Substitutions in a minibinder against a Streptomycetaceae anti-sigma factor antagonist

The target was an anti-sigma factor antagonist from Streptomycetaceae, or possibly one domain of it.

Target sequence: MTLESGGAAVGRFTVTENGSPGEQGESVLRLTGELDHDSAPTLRTAFARWDDAGATRVLVDCSGLDFCDSTGINLLLDARTRAQARGGIVALVGMTPRVARVFEITGAATLFPRYASLAEARTAAAD

Starting binder sequence: SFMIKVQQYFQAKRNIKAAKKLLKYMEKNKNKYSPEDIRDHKEDIKEAKALLKGMGENLIAEAQ

Computed backbone of the complex, before any changes:
């Protein structure tokens, strides 16, 4: 009998970055998995890249985000502060009902523009 | 900034207190709420309390 240690990482978290620094200063960060102490560095690094590029609209697509703890909340608040310092925003897009309820109970969502989809976020910017 | 995180902590604390009051009301009025609604609300409070605890720990660490 052979025991297999799985190759899959427990709590796998990914950030997919879309957009370019020169396209109206917009970046889209698509999150998949759980945002917590172990995965926060991955997202922090992505924010740093778009901070360095001068992005003024950072859209965080949460449609694949299953969990967010206090480290994740702090990361988002820090990103908001840095964006505001350069005249920009961090917006939350497509939060699942479960994550949205937790954000609402803790009050975290009240500090961010929120949209149901990327299309809605982009329409709001055109106005 | 540290000030925003402090404000967020106390806002979360107030919201959790209100959620616990609602839970007490739901439990006294089970004819108005499904068992699933009550269970979900309890789990939301449990998760929110864990978030609040972590937020407090982070504030203490950052203040040092």
């Amino acid at each position: 009998m052979t025991l297999e240690s799985g190759g899959a990482a427990v709590g796998r978290f990914t950030v997919t970055e879309n957009g370019s620094p020169g396209e109206q200063g917009e970046s889209v960060l698509r999150l998949t998995g759980e945002l917590d102490h172990d995965s926060a560095p991955t997202l922090r690094t992505a924010f740093a890249r778009w901070d360095d590029a001068g992005a003024t609209r950072v859209l965080v697509d949460c449609s694949g985000l299953d969990f967010c703890d206090s480290t994740g909340i702090n990361l988002l608040l820090d990103a908001r502060t840095r964006a505001q310092a350069r005249g920009g925003i961090v917006a939350l897009v497509g939060m699942t009902p479960r994550v949205a309820r937790v954000f609402e109970i803790t009050g975290a969502a009240t500090l961010f523009p929120r949209y149901a989809s990327l299309a809605e976020a982009r329409t709001a910017a055109a106005d | 900034s540290f000030m925003i995180k402090v404000q967020q902590y106390f806002q979360a604390k107030r919201n959790i207190k209100a959620a616990k009051k609602l839970l007490k009301y739901m439990e006294k009025n089970k004819n108005k709420y499904s068992p699933e609604d009550i269970r979900d609300h309890k789990e939301d409070i449990k998760e929110a309390k864990a978030l609040l605890k972590g937020m407090g720990e982070n504030l203490i660490a950052e203040a040092q």

All structures and changes in binding described here were computed predictions, and none was checked by experiment.

The first variant put valine in place of Ile4 and glutamine in place of Ala12, both in the binder's first helix, and predicted binding was greatly reduced. Ile4 had only grazed the target's Leu77, Arg80, Thr81 and Leu111, and Ala12 had sat just within reach of target Ile105 and Thr106. The variant could not be placed reliably on the target. Glutamine may have been too bulky for the alanine's space, but the two effects could not be separated. The starting design remained the running best.

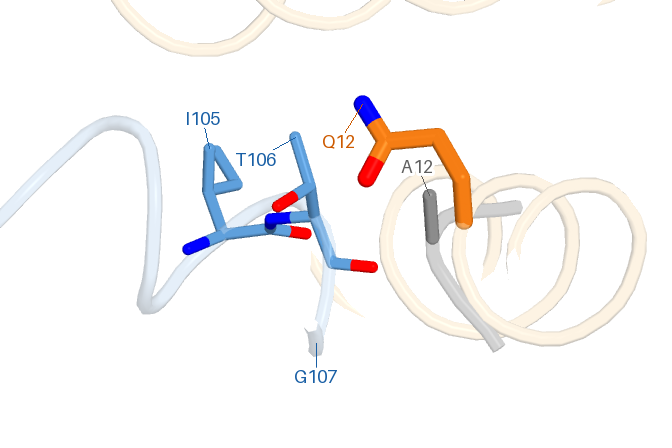
Glutamine in place of Ala12 near target Ile105, Thr106 and Gly107, with the old side chain gray, the new one orange and the target residues blue. Only one of the repeated predictions is pictured each time, with dashes for its possible hydrogen bonds; a bond that most other predictions lack is treated as absent in the text.

With lysine in place of Leu51, in the second helix, predicted binding was sharply reduced. The leucine had rested against the target's Asp69, Ser70, Val102 and Thr106, and without it no trustworthy bound arrangement emerged. Although the acidic Asp69 lay nearby, the site probably needed a nonpolar side chain, since partly burying a charge beside a valine is costly. Leu51 stayed.

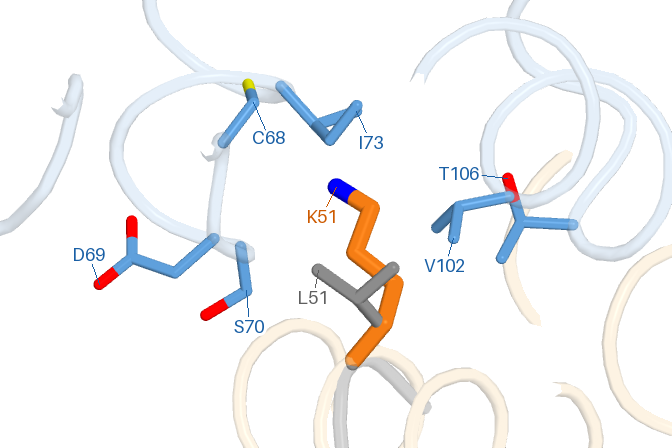
Lysine in place of Leu51, laid onto the earlier design's pose, with target Asp69, Ser70, Ile73, Val102 and Thr106.

Next came leucine in place of Gln8 and aspartate in place of Asn58, one on each helix, and predicted binding was improved. Gln8 had only skimmed a largely nonpolar target patch, whereas Leu8 settled against its Leu77, Gly107, Ala108 and Leu111. Asp58 turned a loose approach into hydrogen bonds with target Ser70 and Asn74. Either the burial of greasy surface or the new polar contacts could have helped. This variant became the running best.

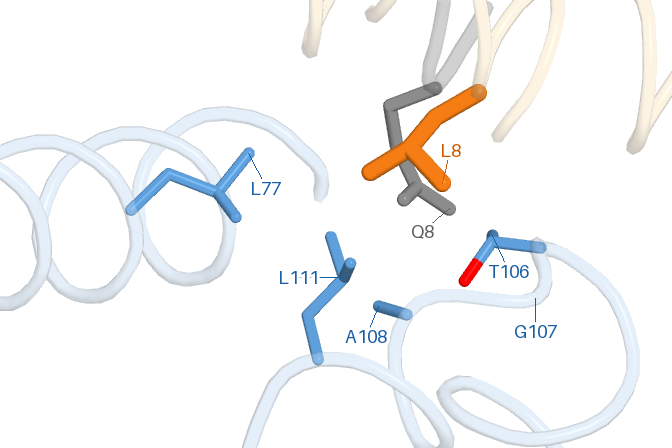
Leucine in place of Gln8, with target Leu77, Thr106, Gly107, Ala108 and Leu111.

Glutamine in place of Asp44, in the second helix, improved predicted binding and was carried forward. The aspartate had formed a salt bridge with the target's Arg101. Glutamine still lay against that arginine but gave up the charge pairing, and binder Ala48 lost its contact with target Ile105. These contacts did not explain the gain, although exposed salt bridges often contribute little because water solvates both partners well.

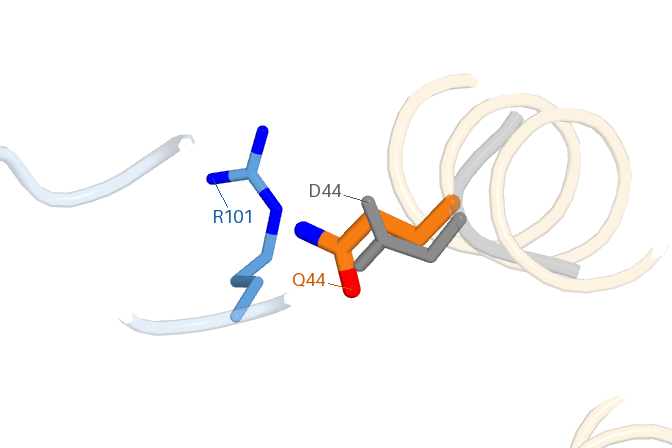
Glutamine in place of Asp44 beside target Arg101.

A variant with glutamine in place of Leu8, alanine in place of Lys21 and glutamine in place of His41 had greatly reduced predicted binding and was dropped. Gln8 made a hydrogen bond to the backbone of target Ala108 but lost the leucine's nonpolar packing, and binder Ala12 came away from target Thr106. New hydrogen bonds from binder Asn15 and Gln44 did not compensate. Positions 21 and 41 had no lasting target contact, so losing Leu8 was the likeliest cause.

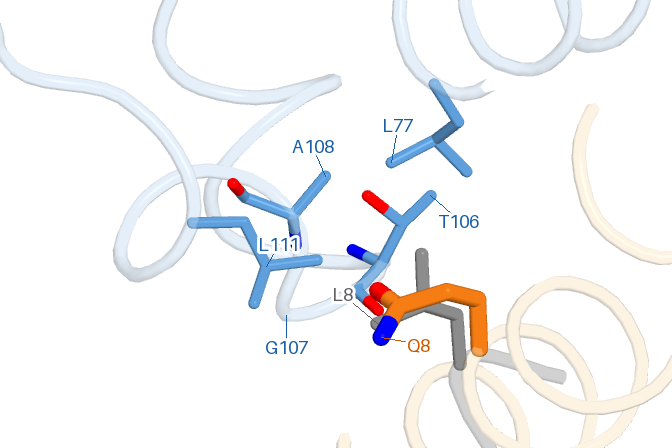
Glutamine in place of Leu8, with target Leu77, Thr106, Gly107, Ala108 and Leu111.

Aspartate in place of Ile4, together with threonine in place of Gly54, reduced predicted binding. Asp4 gained a salt bridge to the target's Arg80, and Thr54 hydrogen-bonded to target Ser70, as the glycine backbone had done. Binder Ala48 regained target Ile105, but binder Leu51 lost target Val102. The threonine may have nudged the second helix, or the aspartate may have suited the nearby target leucines poorly. Neither substitution was kept.

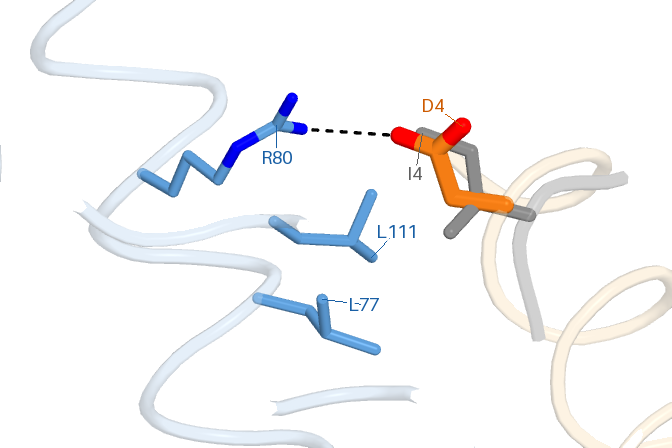
Aspartate in place of Ile4, with target Leu77, Arg80 and Leu111.

Alanine in place of Asp37 left predicted binding essentially unchanged. Neither residue at this second-helix position made a persistent contact with the target, and the running best kept its aspartate.

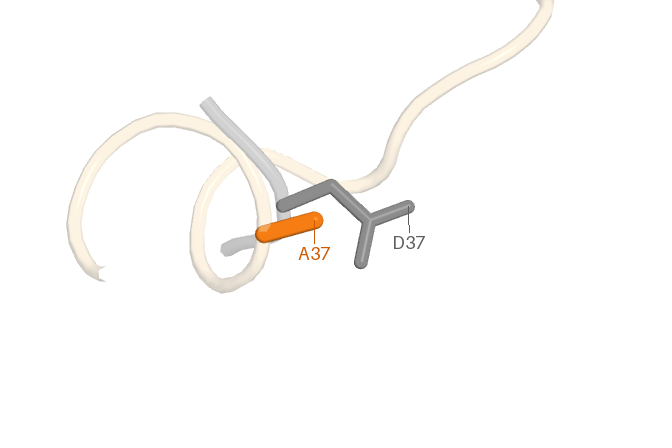
Alanine in place of Asp37, with no target residue close enough to draw.

When glutamine in place of Ser1 was paired with leucine in place of Lys5, predicted binding was strongly reduced. Lys5 had lain against the target's Asn74 and formed a salt bridge with its Asp78, while leucine merely brushed Asn74. Gln1, at the binder's tip, reached target Leu77 and hydrogen-bonded to Asp78, and binder Ile4 took over from Leu8 against Leu77. The lost charge pair was a plausible cause, though it was not tested alone. The variant was discarded.

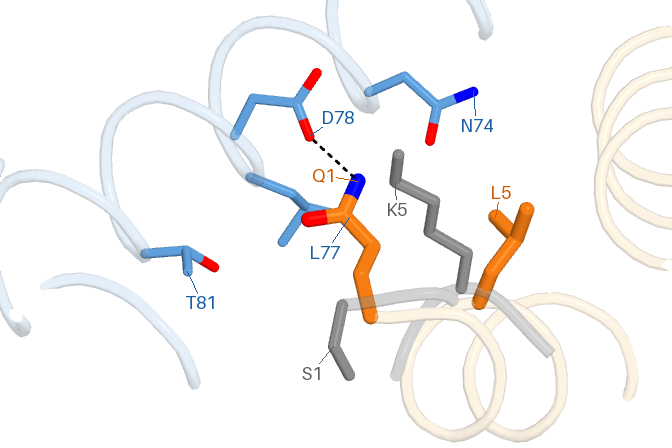
Glutamine in place of Ser1 and leucine in place of Lys5, with target Asn74, Leu77, Asp78 and Thr81.

Threonine in place of Gln11 and phenylalanine in place of Ala12 together reduced predicted binding by a wide margin. Both original residues had leaned on the target's Thr106. Phe12 kept that contact, but Thr11 hardly reached it and binder Met55 lost it, while binder Leu51 picked up target Ile73. A large ring where a methyl group had been may have pushed its neighbours off the surface. The running best stood.

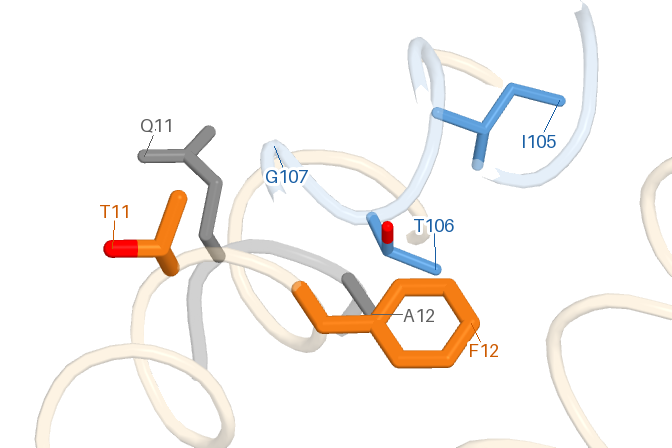
Phenylalanine in place of Ala12 and threonine in place of Gln11, with target Ile105, Thr106 and Gly107.

Threonine in place of Gln11 then appeared with lysine in place of Ala18 and alanine in place of Asp37, and predicted binding was improved. With Ala12 retained, Thr11 sat against target Thr106, and binder Leu8 extended its packing to that residue too. Positions 18 and 37 stayed clear of the interface. Ala37 had been neutral alone, so a snugger fit around Thr11 was a reasonable explanation, although an indirect effect of Lys18 could not be excluded. The result also pointed to Phe12 as the previous variant's problem. All three substitutions entered the running best.

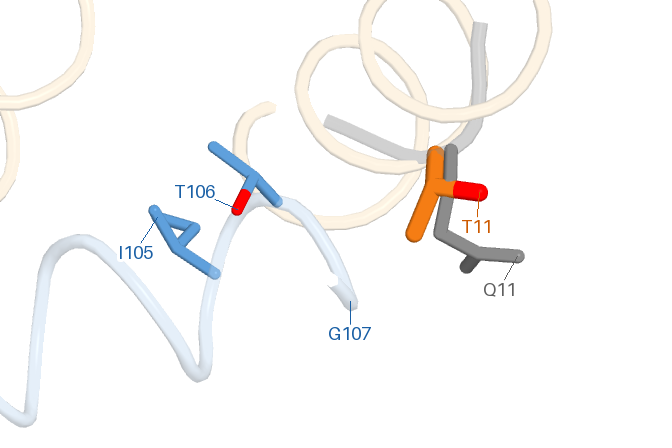
Threonine in place of Gln11, with target Ile105, Thr106 and Gly107.

With isoleucine in place of Leu8 and aspartate in place of Gln44, predicted binding was reduced. Leu8 had spanned the target's Leu77, Thr106, Gly107, Ala108 and Leu111, but isoleucine, which branches closer to the backbone, held only Thr106. Asp44 restored the salt bridge to target Arg101, replacing a hydrogen bond that Gln44 had by then acquired. Aspartate had already fared worse there, so both substitutions may have contributed, and neither was retained.

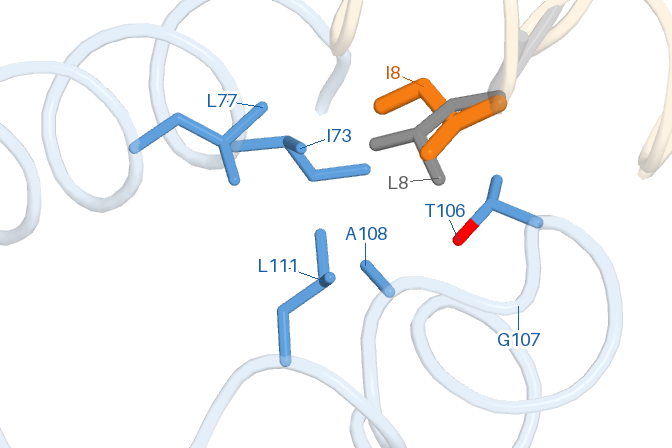
Isoleucine in place of Leu8, with target Ile73, Leu77, Thr106, Gly107, Ala108 and Leu111.

Another variant combined serine in place of Thr11, tyrosine in place of Gln44 and tryptophan in place of Leu51. Predicted binding was greatly reduced, and it was set aside. Ser11 kept only a faint contact with target Thr106, and Tyr44 lay across target Arg101 and Ile105 without the glutamine's hydrogen bond. Trp51 added target Ile73 and Thr106 to the leucine's partners, while binder Met55 moved from target Thr106 to Asn74. The aromatic rings touched more of the target but may have disturbed the surrounding fit.

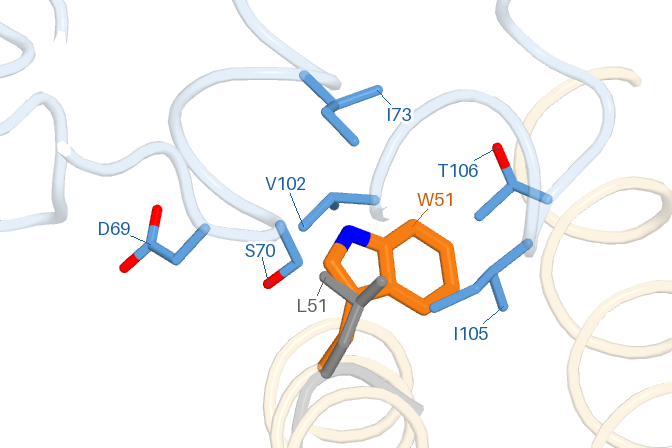
Tryptophan in place of Leu51, with target Asp69, Ser70, Ile73, Val102, Ile105 and Thr106.

For glutamine in place of Glu36, predicted binding was about the same. This second-helix position did not engage the target with or without its charge, and the substitution was not taken up.

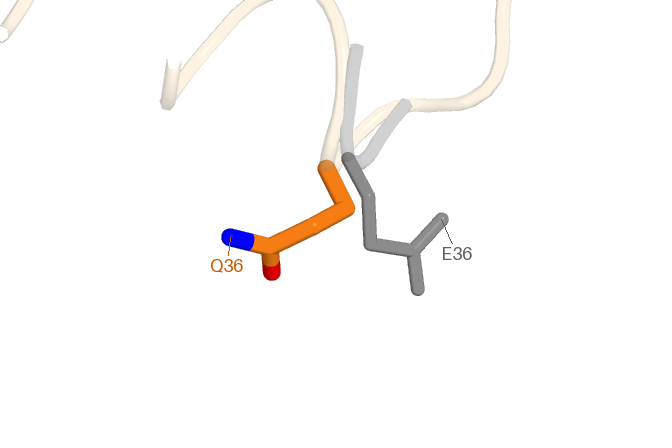
Glutamine in place of Glu36, with no target residue near enough to show.

Phenylalanine in place of Thr11 plus tryptophan in place of Asn15 left predicted binding roughly unchanged. Phe11 spread over the target's Ile105, Thr106 and Gly107. Trp15 still touched Ile105 but lacked the asparagine's hydrogen bond to its backbone. Binder Ala12, Ala48 and Leu51 gained contact with target Ile105, while binder Leu8 and Ala12 lost target Thr106. There appeared to be room for rings here, with gains and losses perhaps cancelling. The running best did not change.

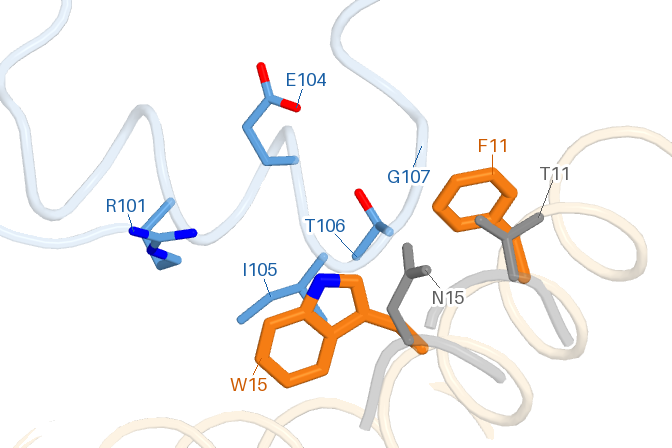
Phenylalanine in place of Thr11 and tryptophan in place of Asn15, with target Arg101, Glu104, Ile105, Thr106 and Gly107.

Putting valine in place of Ala12 and tyrosine in place of Leu51 reduced predicted binding sharply. Each kept its predecessor's target partners, with Val12 adding Ile105 and Tyr51 adding Thr106. However, binder Leu8 and Met55 lost target Thr106, and binder Asn15 no longer rested on target Ile105. Extra bulk in the middle of the interface again seemed to displace neighbours, though neither substitution could be blamed alone. Both were dropped.

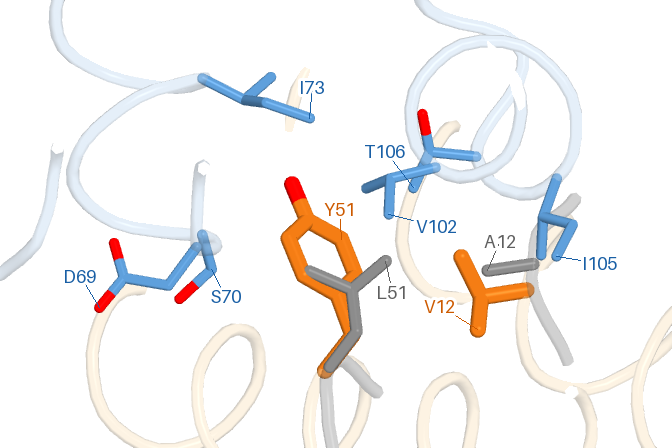
Tyrosine in place of Leu51 and valine in place of Ala12, with target Asp69, Ser70, Ile73, Val102, Ile105 and Thr106.

With arginine in place of Lys5 and lysine in place of Met55, predicted binding was greatly reduced. Arg5 preserved the contact with target Asn74 and the salt bridge to Asp78, though not the lysine's contact with Leu77. Met55 had nestled against target Ser70 and Thr106, whereas Lys55 found no stable partner. Binder Gly54 and Asp58 also lost their hydrogen bonds to Ser70, and binder Leu8 slipped off Leu77. A charge at the methionine's site was the more probable culprit. The pair was rejected.

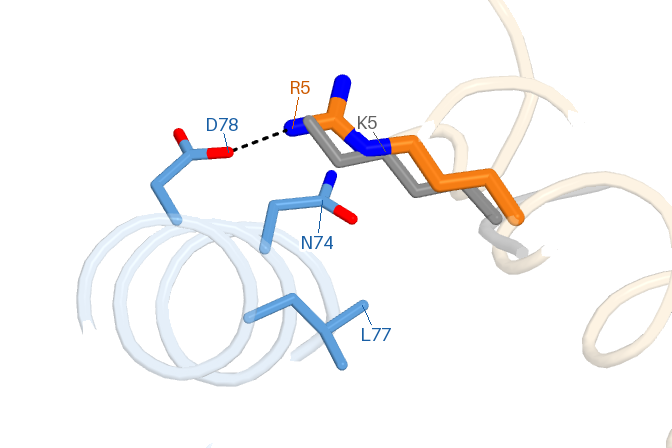
Arginine in place of Lys5, with target Asn74, Leu77 and Asp78.

Asparagine in place of Asp58, a return to the starting residue, left predicted binding effectively unchanged. It kept the hydrogen bond to the target's Ser70 and lost the one to Asn74. The charge and that extra bond therefore seemed dispensable, which suggested that Leu8 had supplied most of the gain when it arrived with Asp58. The aspartate stayed.

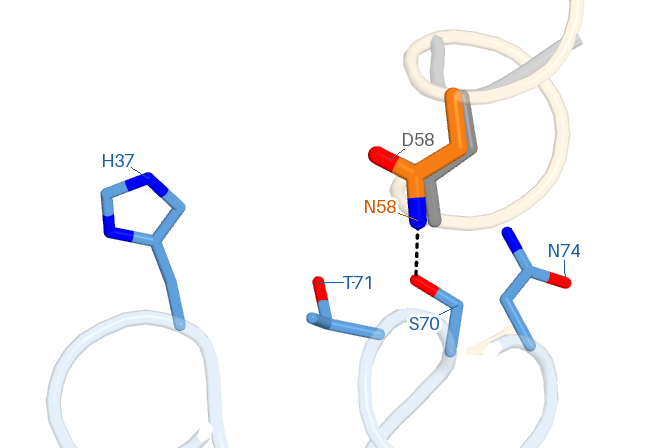
Asparagine in place of Asp58, with target His37, Ser70, Thr71 and Asn74.

The best design overall carried leucine in place of Gln8, threonine in place of Gln11, lysine in place of Ala18, alanine in place of Asp37, glutamine in place of Asp44 and aspartate in place of Asn58. Its predicted binding was greatly improved over the start, and its interface was modelled with confidence.

Final binder sequence: SFMIKVQLYFTAKRNIKKAKKLLKYMEKNKNKYSPEAIRDHKEQIKEAKALLKGMGEDLIAEAQ

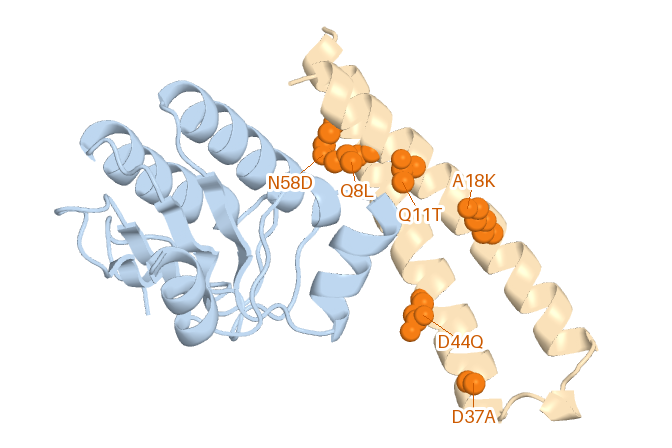
The whole final complex, with the target pale blue, the binder pale orange and the side chains that differ from the start as orange spheres.

On the binder's first helix, the predictions favored leucine at position 8 to cover the target's Leu77, Ala108 and Leu111, and a positive residue at position 5 facing target Asp78. Against target Thr106, they favored a small alanine at position 12 with threonine at 11. Binder Asn15 bonded to the backbone of target Ile105, although positions 11 and 15 together tolerated aromatic rings.

On the second helix, they favored the nonpolar, nonaromatic Leu51 and Met55 over the target's Ser70, Val102 and Thr106, and glutamine over aspartate at position 44 beside target Arg101. Either aspartate or asparagine at 58 could hydrogen-bond to target Ser70, as did the backbone of binder Gly54. Binder Glu47 paired with target Arg98 but was never varied. The predictions argued against lysine at 51 and, less directly because other substitutions came along, against lysine at 55, aromatics at 51, larger residues at 12, and glutamine or isoleucine at 8. Added contacts generally brought no predicted benefit when neighbouring residues lost theirs.